Biochemist: The starting design is a nanobody against holo-[acyl-carrier-protein] synthase from Candidatus Calescamantes bacterium.

Target: MMVKGVGIDIIRISRVEKVYSTHGERFLKRVFSDEEIRYILRSEAKFLERVASTFSAKEAVFKTIGMKRPIIFREIEIIRKPFPSVRIYGHTKDEALRKGIHQIFVSISHDGDLCITIAIAVG

Nanobody: EVQLVESGGGLVQAGGSLRLSCVASGITIKNKNLAWYRQPPGNERDWVATILPRSTYYADSVKGRFTVSRDNAKNTLYLQMNSLEPEDTATYYCWDYDTKIWGQGTLVTVSS

Modelled complex:
Amino acid sequence: MMVKGVGIDIIRISRVEKVYSTHGERFLKRVFSDEEIRYILRSEAKFLERVASTFSAKEAVFKTIGMKRPIIFREIEIIRKPFPSVRIYGHTKDEALRKGIHQIFVSISHDGDLCITIAIAVG
Amino acid sequence: EVQLVESGGGLVQAGGSLRLSCVASGITIKNKNLAWYRQPPGNERDWVATILPRSTYYADSVKGRFTVSRDNAKNTLYLQMNSLEPEDTATYYCWDYDTKIWGQGTLVTVSS
Repeated sequence: MMVKGVGIDIIRISRVEKVYSTHGERFLKRVFSDEEIRYILRSEAKFLERVASTFSAKEAVFKTIGMKRPIIFREIEIIRKPFPSVRIYGHTKDEALRKGIHQIFVSISHDGDLCITIAIAVG
Repeated sequence: EVQLVESGGGLVQAGGSLRLSCVASGITIKNKNLAWYRQPPGNERDWVATILPRSTYYADSVKGRFTVSRDNAKNTLYLQMNSLEPEDTATYYCWDYDTKIWGQGTLVTVSS
């Protein structure tokens, strides 16, 4: 397997809070799958952190593929059971496969108001 | 100033039903994201259900048995619990995602 792309994204939780405060549930439904929303909702103390980290992870994954924007966020699903993993669907999957990407790994971290995700696409 | 007050807990036999209430003051619950959590004795607090303005989500362990709802006129969140099992024994709390406050909790004990 060879590294086909690396993506990194850093985002402030406070910036995500602004987007969420403006758009609410509509934002959640447009960006996240139901399974992602369940993960986000399960932790009372980490709600906004989980919104931000999941959103950032999708950005990082997108960057590994090297596609033109806009991102189709619901085509990149971040699974948190048992470990963080990535599922890709639709056009995003077709583009990843065409570029020889067969698997994408993510690592997610946060400290205070910052969330950071690194993604590594391999093929 | 913002308060959430749960009530409706008690002792019930397995297979029974209870309806919990969470009365809010200092905020209007219309269009808010609210949740029920529970803390079994000696365990961590677990998520039970969340109500968003136009959708609801449930933990796998309660899906099909519990229903979350709200009454905007009474500023009250409800949790209807049916087919109760001993594993449902816990202190139940309501939670507001925006203000990040908890209620004081209401104890539900399900006997076998």

How does it sit?

Structural biologist: It lies across a mostly helical patch. Its CDR2 meets target Glu25, Lys29, Asp34, Ile37, Arg38 and Leu41, while framework and CDR3 aromatics gather around target Leu41, Arg42, Glu44 and Phe47. Numbering is sequential along each chain, with no antibody scheme. All structures and binding changes here are computed predictions, not measurements.

Biochemist: With that design as the reference, take nanobody serine 55 to leucine. The serine hydrogen-bonds to target Glu25.

Structural biologist: Predicted affinity is far lower. Leucine rests against target Glu25 and Lys29, but only its backbone bonds to the glutamate. The nanobody also loses Tyr57's bond to target Lys29 and the links from Tyr58 and Asp60 to target Arg38. A bulkier group with no hydroxyl probably displaces the loop.

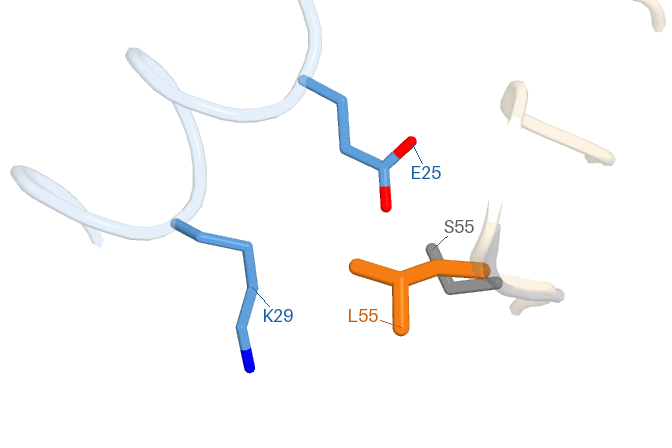
Serine 55 to leucine near target Glu25 and Lys29, with the old side chain gray, the new one orange and target residues blue. Throughout, dashed lines are the polar contacts of just the one model drawn; the text follows the consensus of the predictions, so the two can differ.

Biochemist: What about serine 55 to threonine, at the same contact?

Structural biologist: That is predicted to be tolerated, with no real change, so the reference stays. Threonine bonds to target Glu25 through both side chain and backbone, suggesting that a small hydroxyl residue suits this carboxylate.

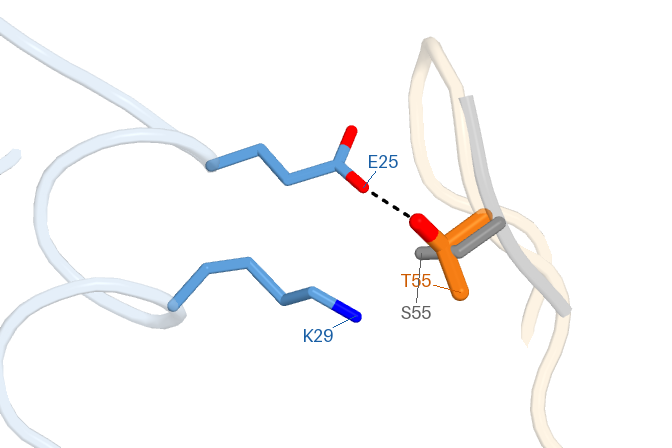
Serine 55 to threonine, with target Glu25 and Lys29.

Biochemist: Nanobody Thr50 touches target Leu41. Its neighbor Tyr57 hydrogen-bonds to target Lys29 and Asp34 and lies against Asp34, Ile37 and Leu41. How does threonine 50 to glutamine fare with tyrosine 57 to arginine?

Structural biologist: The pair is predicted to be severely damaging. No reliable binding arrangement emerges, so the new contacts are unknown. Long polar side chains may suit the surface around target Leu41 poorly, but this design cannot separate the mutations.

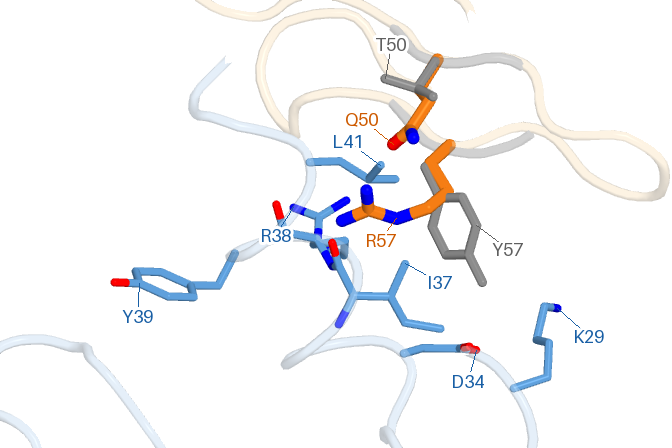
Threonine 50 to glutamine and tyrosine 57 to arginine, laid onto the reference pose near target Asp34, Ile37 and Leu41.

Biochemist: Nanobody Leu52 and Pro53 both lean on target Glu25. What follows from leucine 52 to arginine with proline 53 to glycine?

Structural biologist: Much lower predicted affinity, and an uncertain placement. Arginine might seem a natural partner for glutamate, but lost nonpolar packing or a more flexible loop could outweigh that attraction.

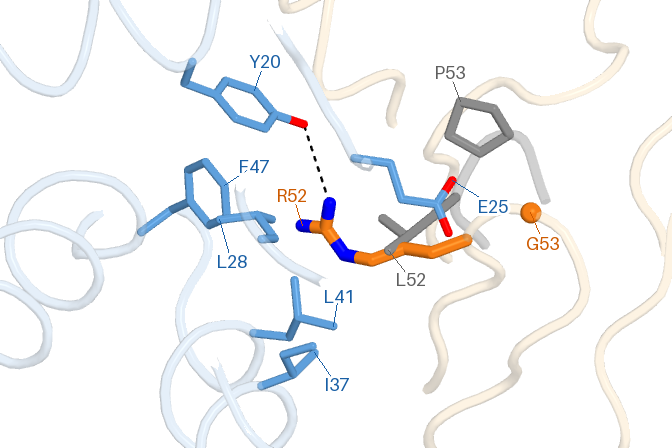
Leucine 52 to arginine and proline 53 to glycine, with target Glu25, Leu28 and Leu41.

Biochemist: And serine 55 to phenylalanine with tyrosine 57 to glycine, changing the partners of target Glu25 and Asp34?

Structural biologist: Together they are predicted to be very damaging, and the complex is poorly defined. Both hydroxyls disappear, and a ring at position 55 presumably cannot replace the one removed from 57.

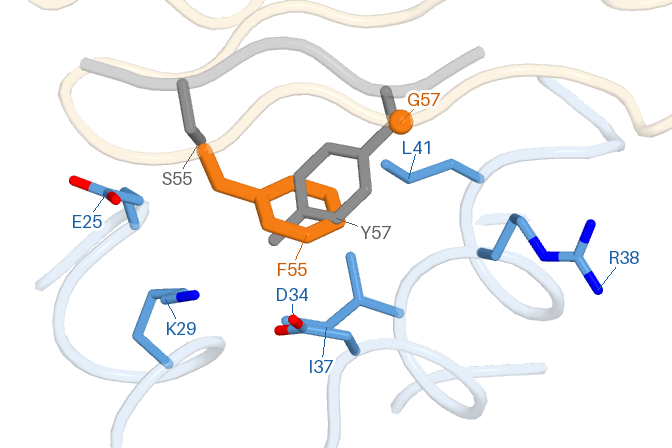
Serine 55 to phenylalanine and tyrosine 57 to glycine, with target Glu25, Lys29 and Asp34.

Biochemist: In CDR3, Lys100 has no persistent contact with the target. What does lysine 100 to proline do?

Structural biologist: Predicted affinity is lower. Proline finds no lasting partner either, so the contacts don't explain it. It may restrict the loop's shape.

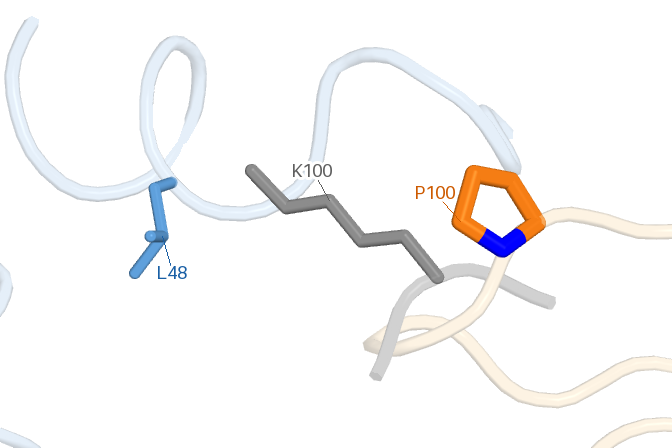
Lysine 100 to proline, with target Leu48.

Biochemist: Consider leucine 52 to valine with tyrosine 58 to lysine. The leucine touches target Glu25, and the tyrosine's backbone bonds to target Arg38.

Structural biologist: This design has far lower predicted affinity and no dependable pose. Valine has less reach, and lysine adds positive charge that could repel target Arg38. Either might contribute.

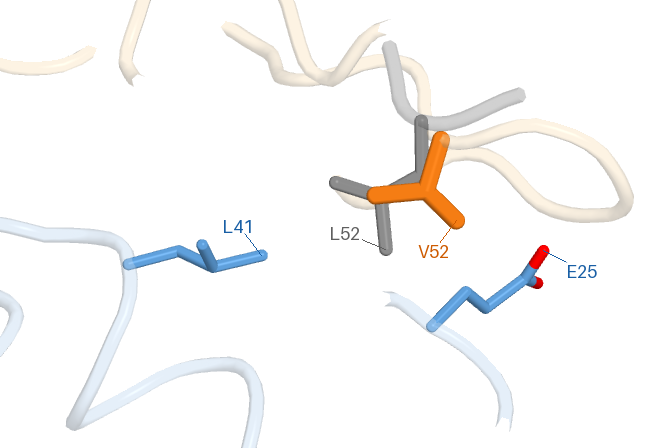
Leucine 52 to valine, with target Glu25 and Leu41.

Biochemist: What about tyrosine 57 to threonine alone, replacing the ring that covers target Asp34, Ile37 and Leu41?

Structural biologist: It is predicted to be highly damaging, leaving the nanobody's position unresolved. Threonine keeps a hydroxyl, but is probably too short to reach the aspartate while covering the nonpolar residues.

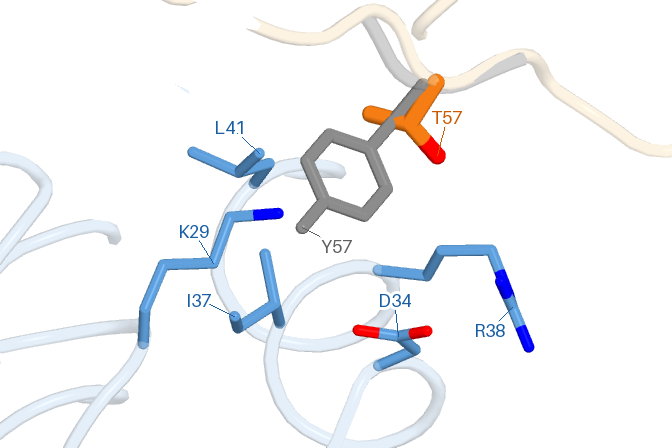
Tyrosine 57 to threonine, with target Lys29, Asp34, Ile37 and Leu41.

Biochemist: And tyrosine 57 to alanine, over that same patch?

Structural biologist: Again predicted affinity is much lower, without a trustworthy complex. A methyl group offers neither the broad face nor the hydrogen bonding that tyrosine appears to contribute.

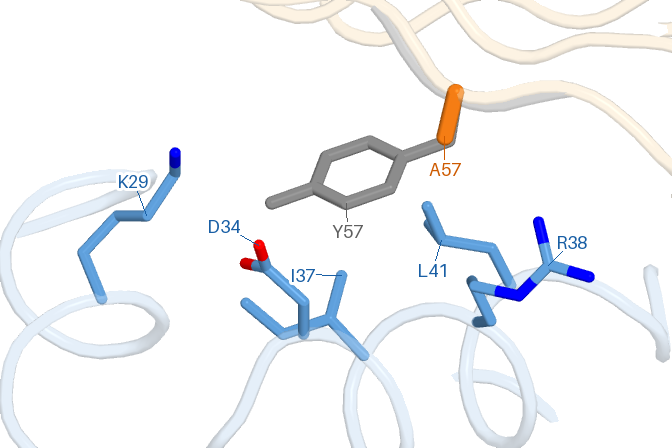
Tyrosine 57 to alanine, laid onto the reference pose near target Asp34, Ile37 and Leu41.

Biochemist: How does threonine 50 to lysine fare at its contact with target Leu41?

Structural biologist: The mutation is predicted to be severely damaging, and no clear binding mode remains. A long, charged side chain may be hard to accommodate against that leucine, particularly with target Arg42 nearby.

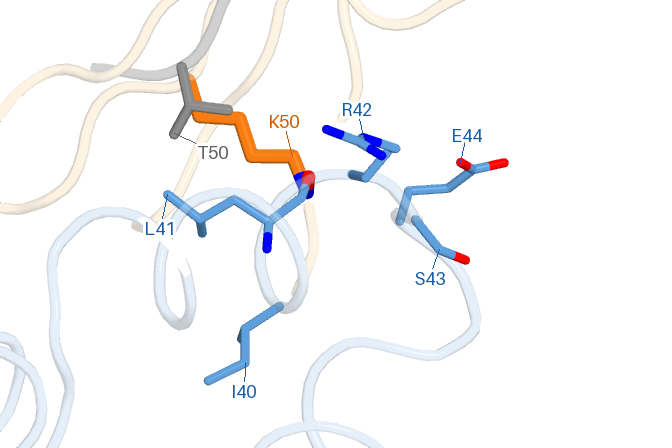
Threonine 50 to lysine, with target Leu41, Arg42 and Glu44.

Biochemist: Then leucine 52 to methionine, where the leucine touches only target Glu25?

Structural biologist: Predicted affinity is higher, and this becomes the reference. Methionine keeps that contact and also reaches target Leu28 and Leu41, probably because its unbranched chain extends further along the nonpolar surface. Elsewhere, nanobody Lys100 gains a salt bridge to target Glu17, while nanobody Tyr58 and Tyr97 lose hydrogen bonds to target Arg38 and Leu41, respectively.

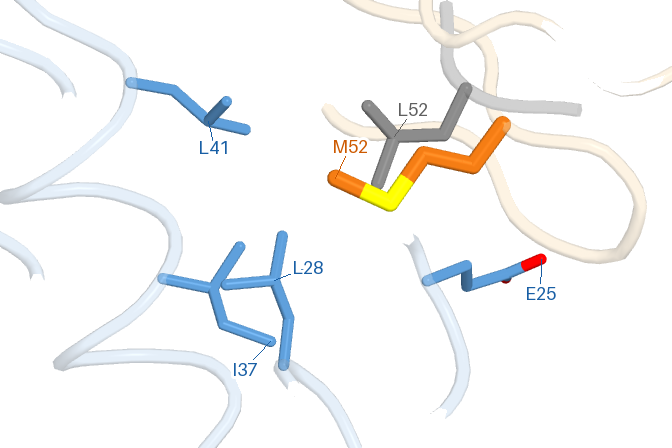
Leucine 52 to methionine, with target Glu25, Leu28, Ile37 and Leu41.

Biochemist: With Met52 carried forward, what about threonine 50 to leucine, again facing target Leu41?

Structural biologist: Predicted affinity is far lower, and the nanobody cannot be placed with confidence. Since nonpolar leucine fares like lysine, the likely problem is size.

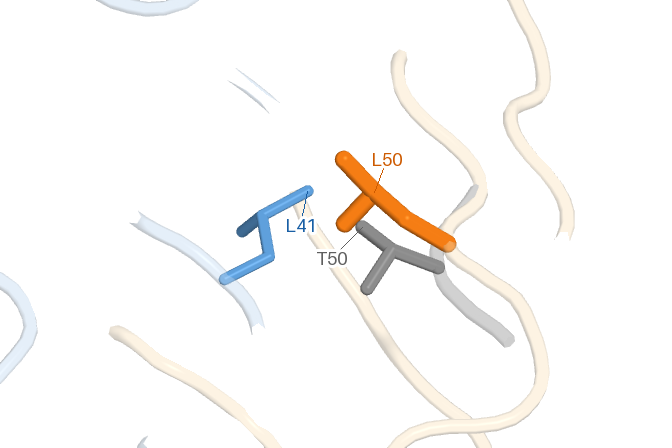
Threonine 50 to leucine, with target Leu41.

Biochemist: In CDR1, Asn33 hydrogen-bonds to target Tyr20, and in CDR2, Arg54 bonds through its backbone to target Glu25. What happens with asparagine 33 to leucine and arginine 54 to threonine?

Structural biologist: The pair is predicted to be advantageous, and both join Met52 in the reference. Leu33 trades the hydrogen bond for packing against target Tyr20. Thr54 keeps the backbone bond to target Glu25 and adds one from its hydroxyl. Either the nonpolar contact or the extra bond could explain the gain.

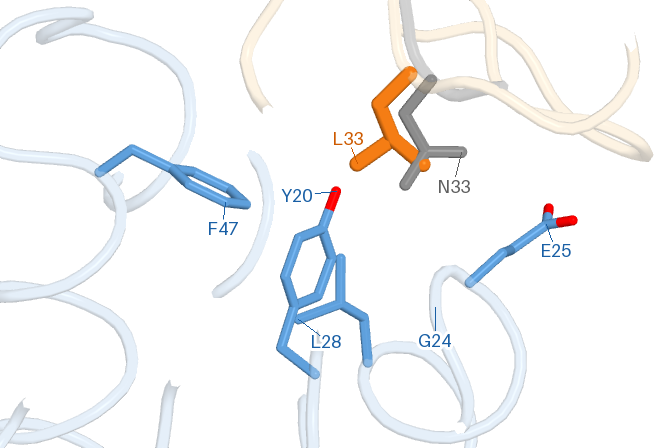
Asparagine 33 to leucine, with target Tyr20, Leu28 and Phe47.

Biochemist: Nanobody Ser55 now holds target Glu25 by backbone and side chain, and nanobody Tyr57 still bonds to target Asp34 and covers Ile37 and Leu41. What about serine 55 to lysine with tyrosine 57 to aspartate?

Structural biologist: That is predicted to be very damaging, with no convincing pose. It removes a small hydroxyl residue and an aromatic ring, and the new aspartate may repel target Asp34.

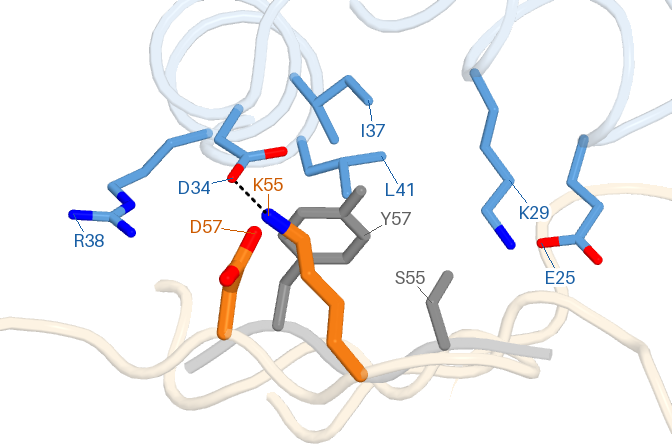
Serine 55 to lysine and tyrosine 57 to aspartate, with target Glu25, Lys29 and Asp34.

Biochemist: And threonine 54 to serine, where the threonine bonds to target Glu25?

Structural biologist: Predicted affinity is essentially unchanged, and the reference keeps threonine. Serine preserves the backbone and hydroxyl bonds, so the methyl group seems to matter little.

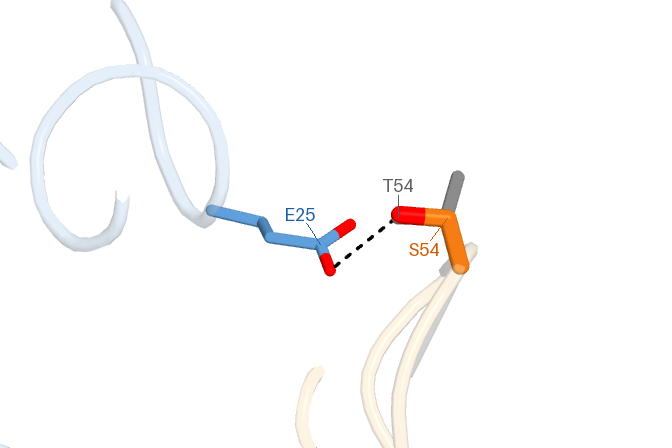
Threonine 54 to serine, with target Glu25.

Biochemist: What of threonine 50 to valine with tryptophan 95 to phenylalanine? The old residues rest on target Leu41 and Glu44, respectively.

Structural biologist: The combination is predicted to be damaging. Both new residues keep those partners, but nanobody Trp47 loses contact with target Arg38 and Leu41. Removing the hydroxyl or shrinking the ring may shift how the framework sits.

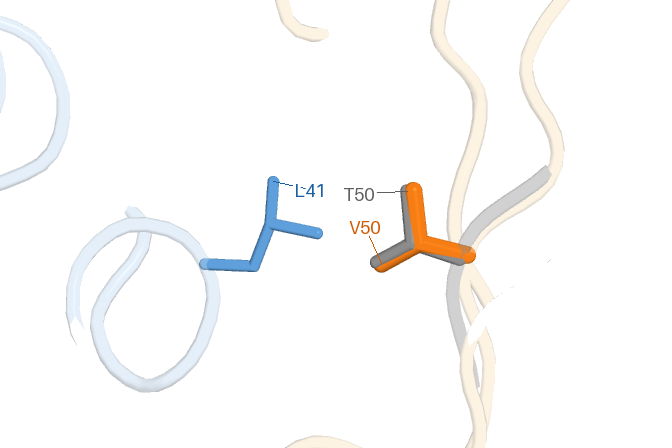
Threonine 50 to valine, with target Leu41.

Biochemist: How about leucine 33 to phenylalanine with tyrosine 57 to leucine? The old leucine touches target Tyr20, and the tyrosine spans target Asp34, Ile37 and Leu41.

Structural biologist: Predicted affinity is lower. Phe33 reaches widely, to target Tyr20, Glu25, Leu28, Leu41 and Phe47, while Leu57 touches target Ile37 and Arg38 but cannot bond to Asp34. Polar links to target Arg38 and Arg42 return, yet nanobody Trp47 loses packing and Ser55 loses its backbone bond. The missing tyrosine plausibly outweighs the added contacts, though phenylalanine's own effect is unknown.

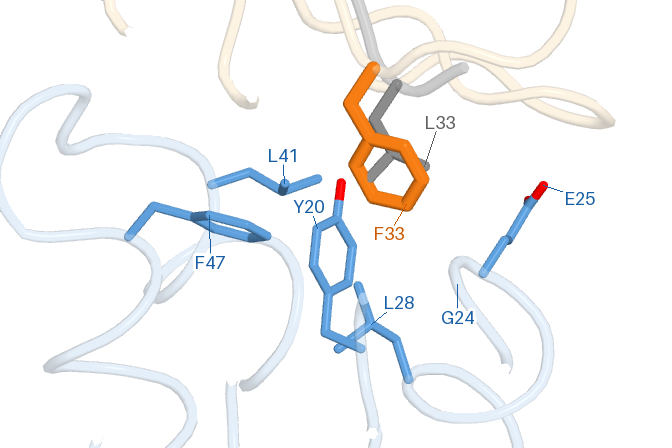
Leucine 33 to phenylalanine, with target Tyr20, Leu28, Leu41 and Phe47.

Biochemist: Which design is best overall?

Structural biologist: The one carrying asparagine 33 to leucine, leucine 52 to methionine and arginine 54 to threonine. Its predicted affinity is higher than the starting design's, and its interface is modelled with confidence.

Final design: EVQLVESGGGLVQAGGSLRLSCVASGITIKNKLLAWYRQPPGNERDWVATIMPTSTYYADSVKGRFTVSRDNAKNTLYLQMNSLEPEDTATYYCWDYDTKIWGQGTLVTVSS

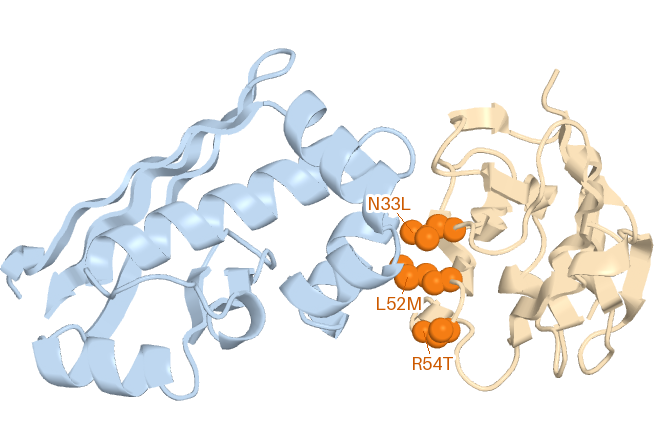
The whole final complex, with the target pale blue, the nanobody pale orange and the side chains that differ from the start as orange spheres.

Biochemist: So what does this target want from a binder?

Structural biologist: The predictions favor small hydroxyl residues, serine or threonine, at nanobody positions 54 and 55, where backbone and side chain can both bond to target Glu25. They favor methionine at 52, reaching toward target Leu41, and tyrosine at 57, bonding to target Asp34 while covering Ile37 and Leu41. Leucine at 33 fits against target Tyr20, although its gain appears only together with Thr54.

Position 50 does best with compact threonine. Around it, nanobody Tyr37, Trp47, Trp95, Tyr97 and Trp102 present an aromatic face to target Leu41, Arg42, Glu44 and Phe47, though most of these aromatics are never varied. The predictions argue against longer side chains at 50, bulk in place of the hydroxyl at 55, proline at 100 and giving up the tyrosine at 57.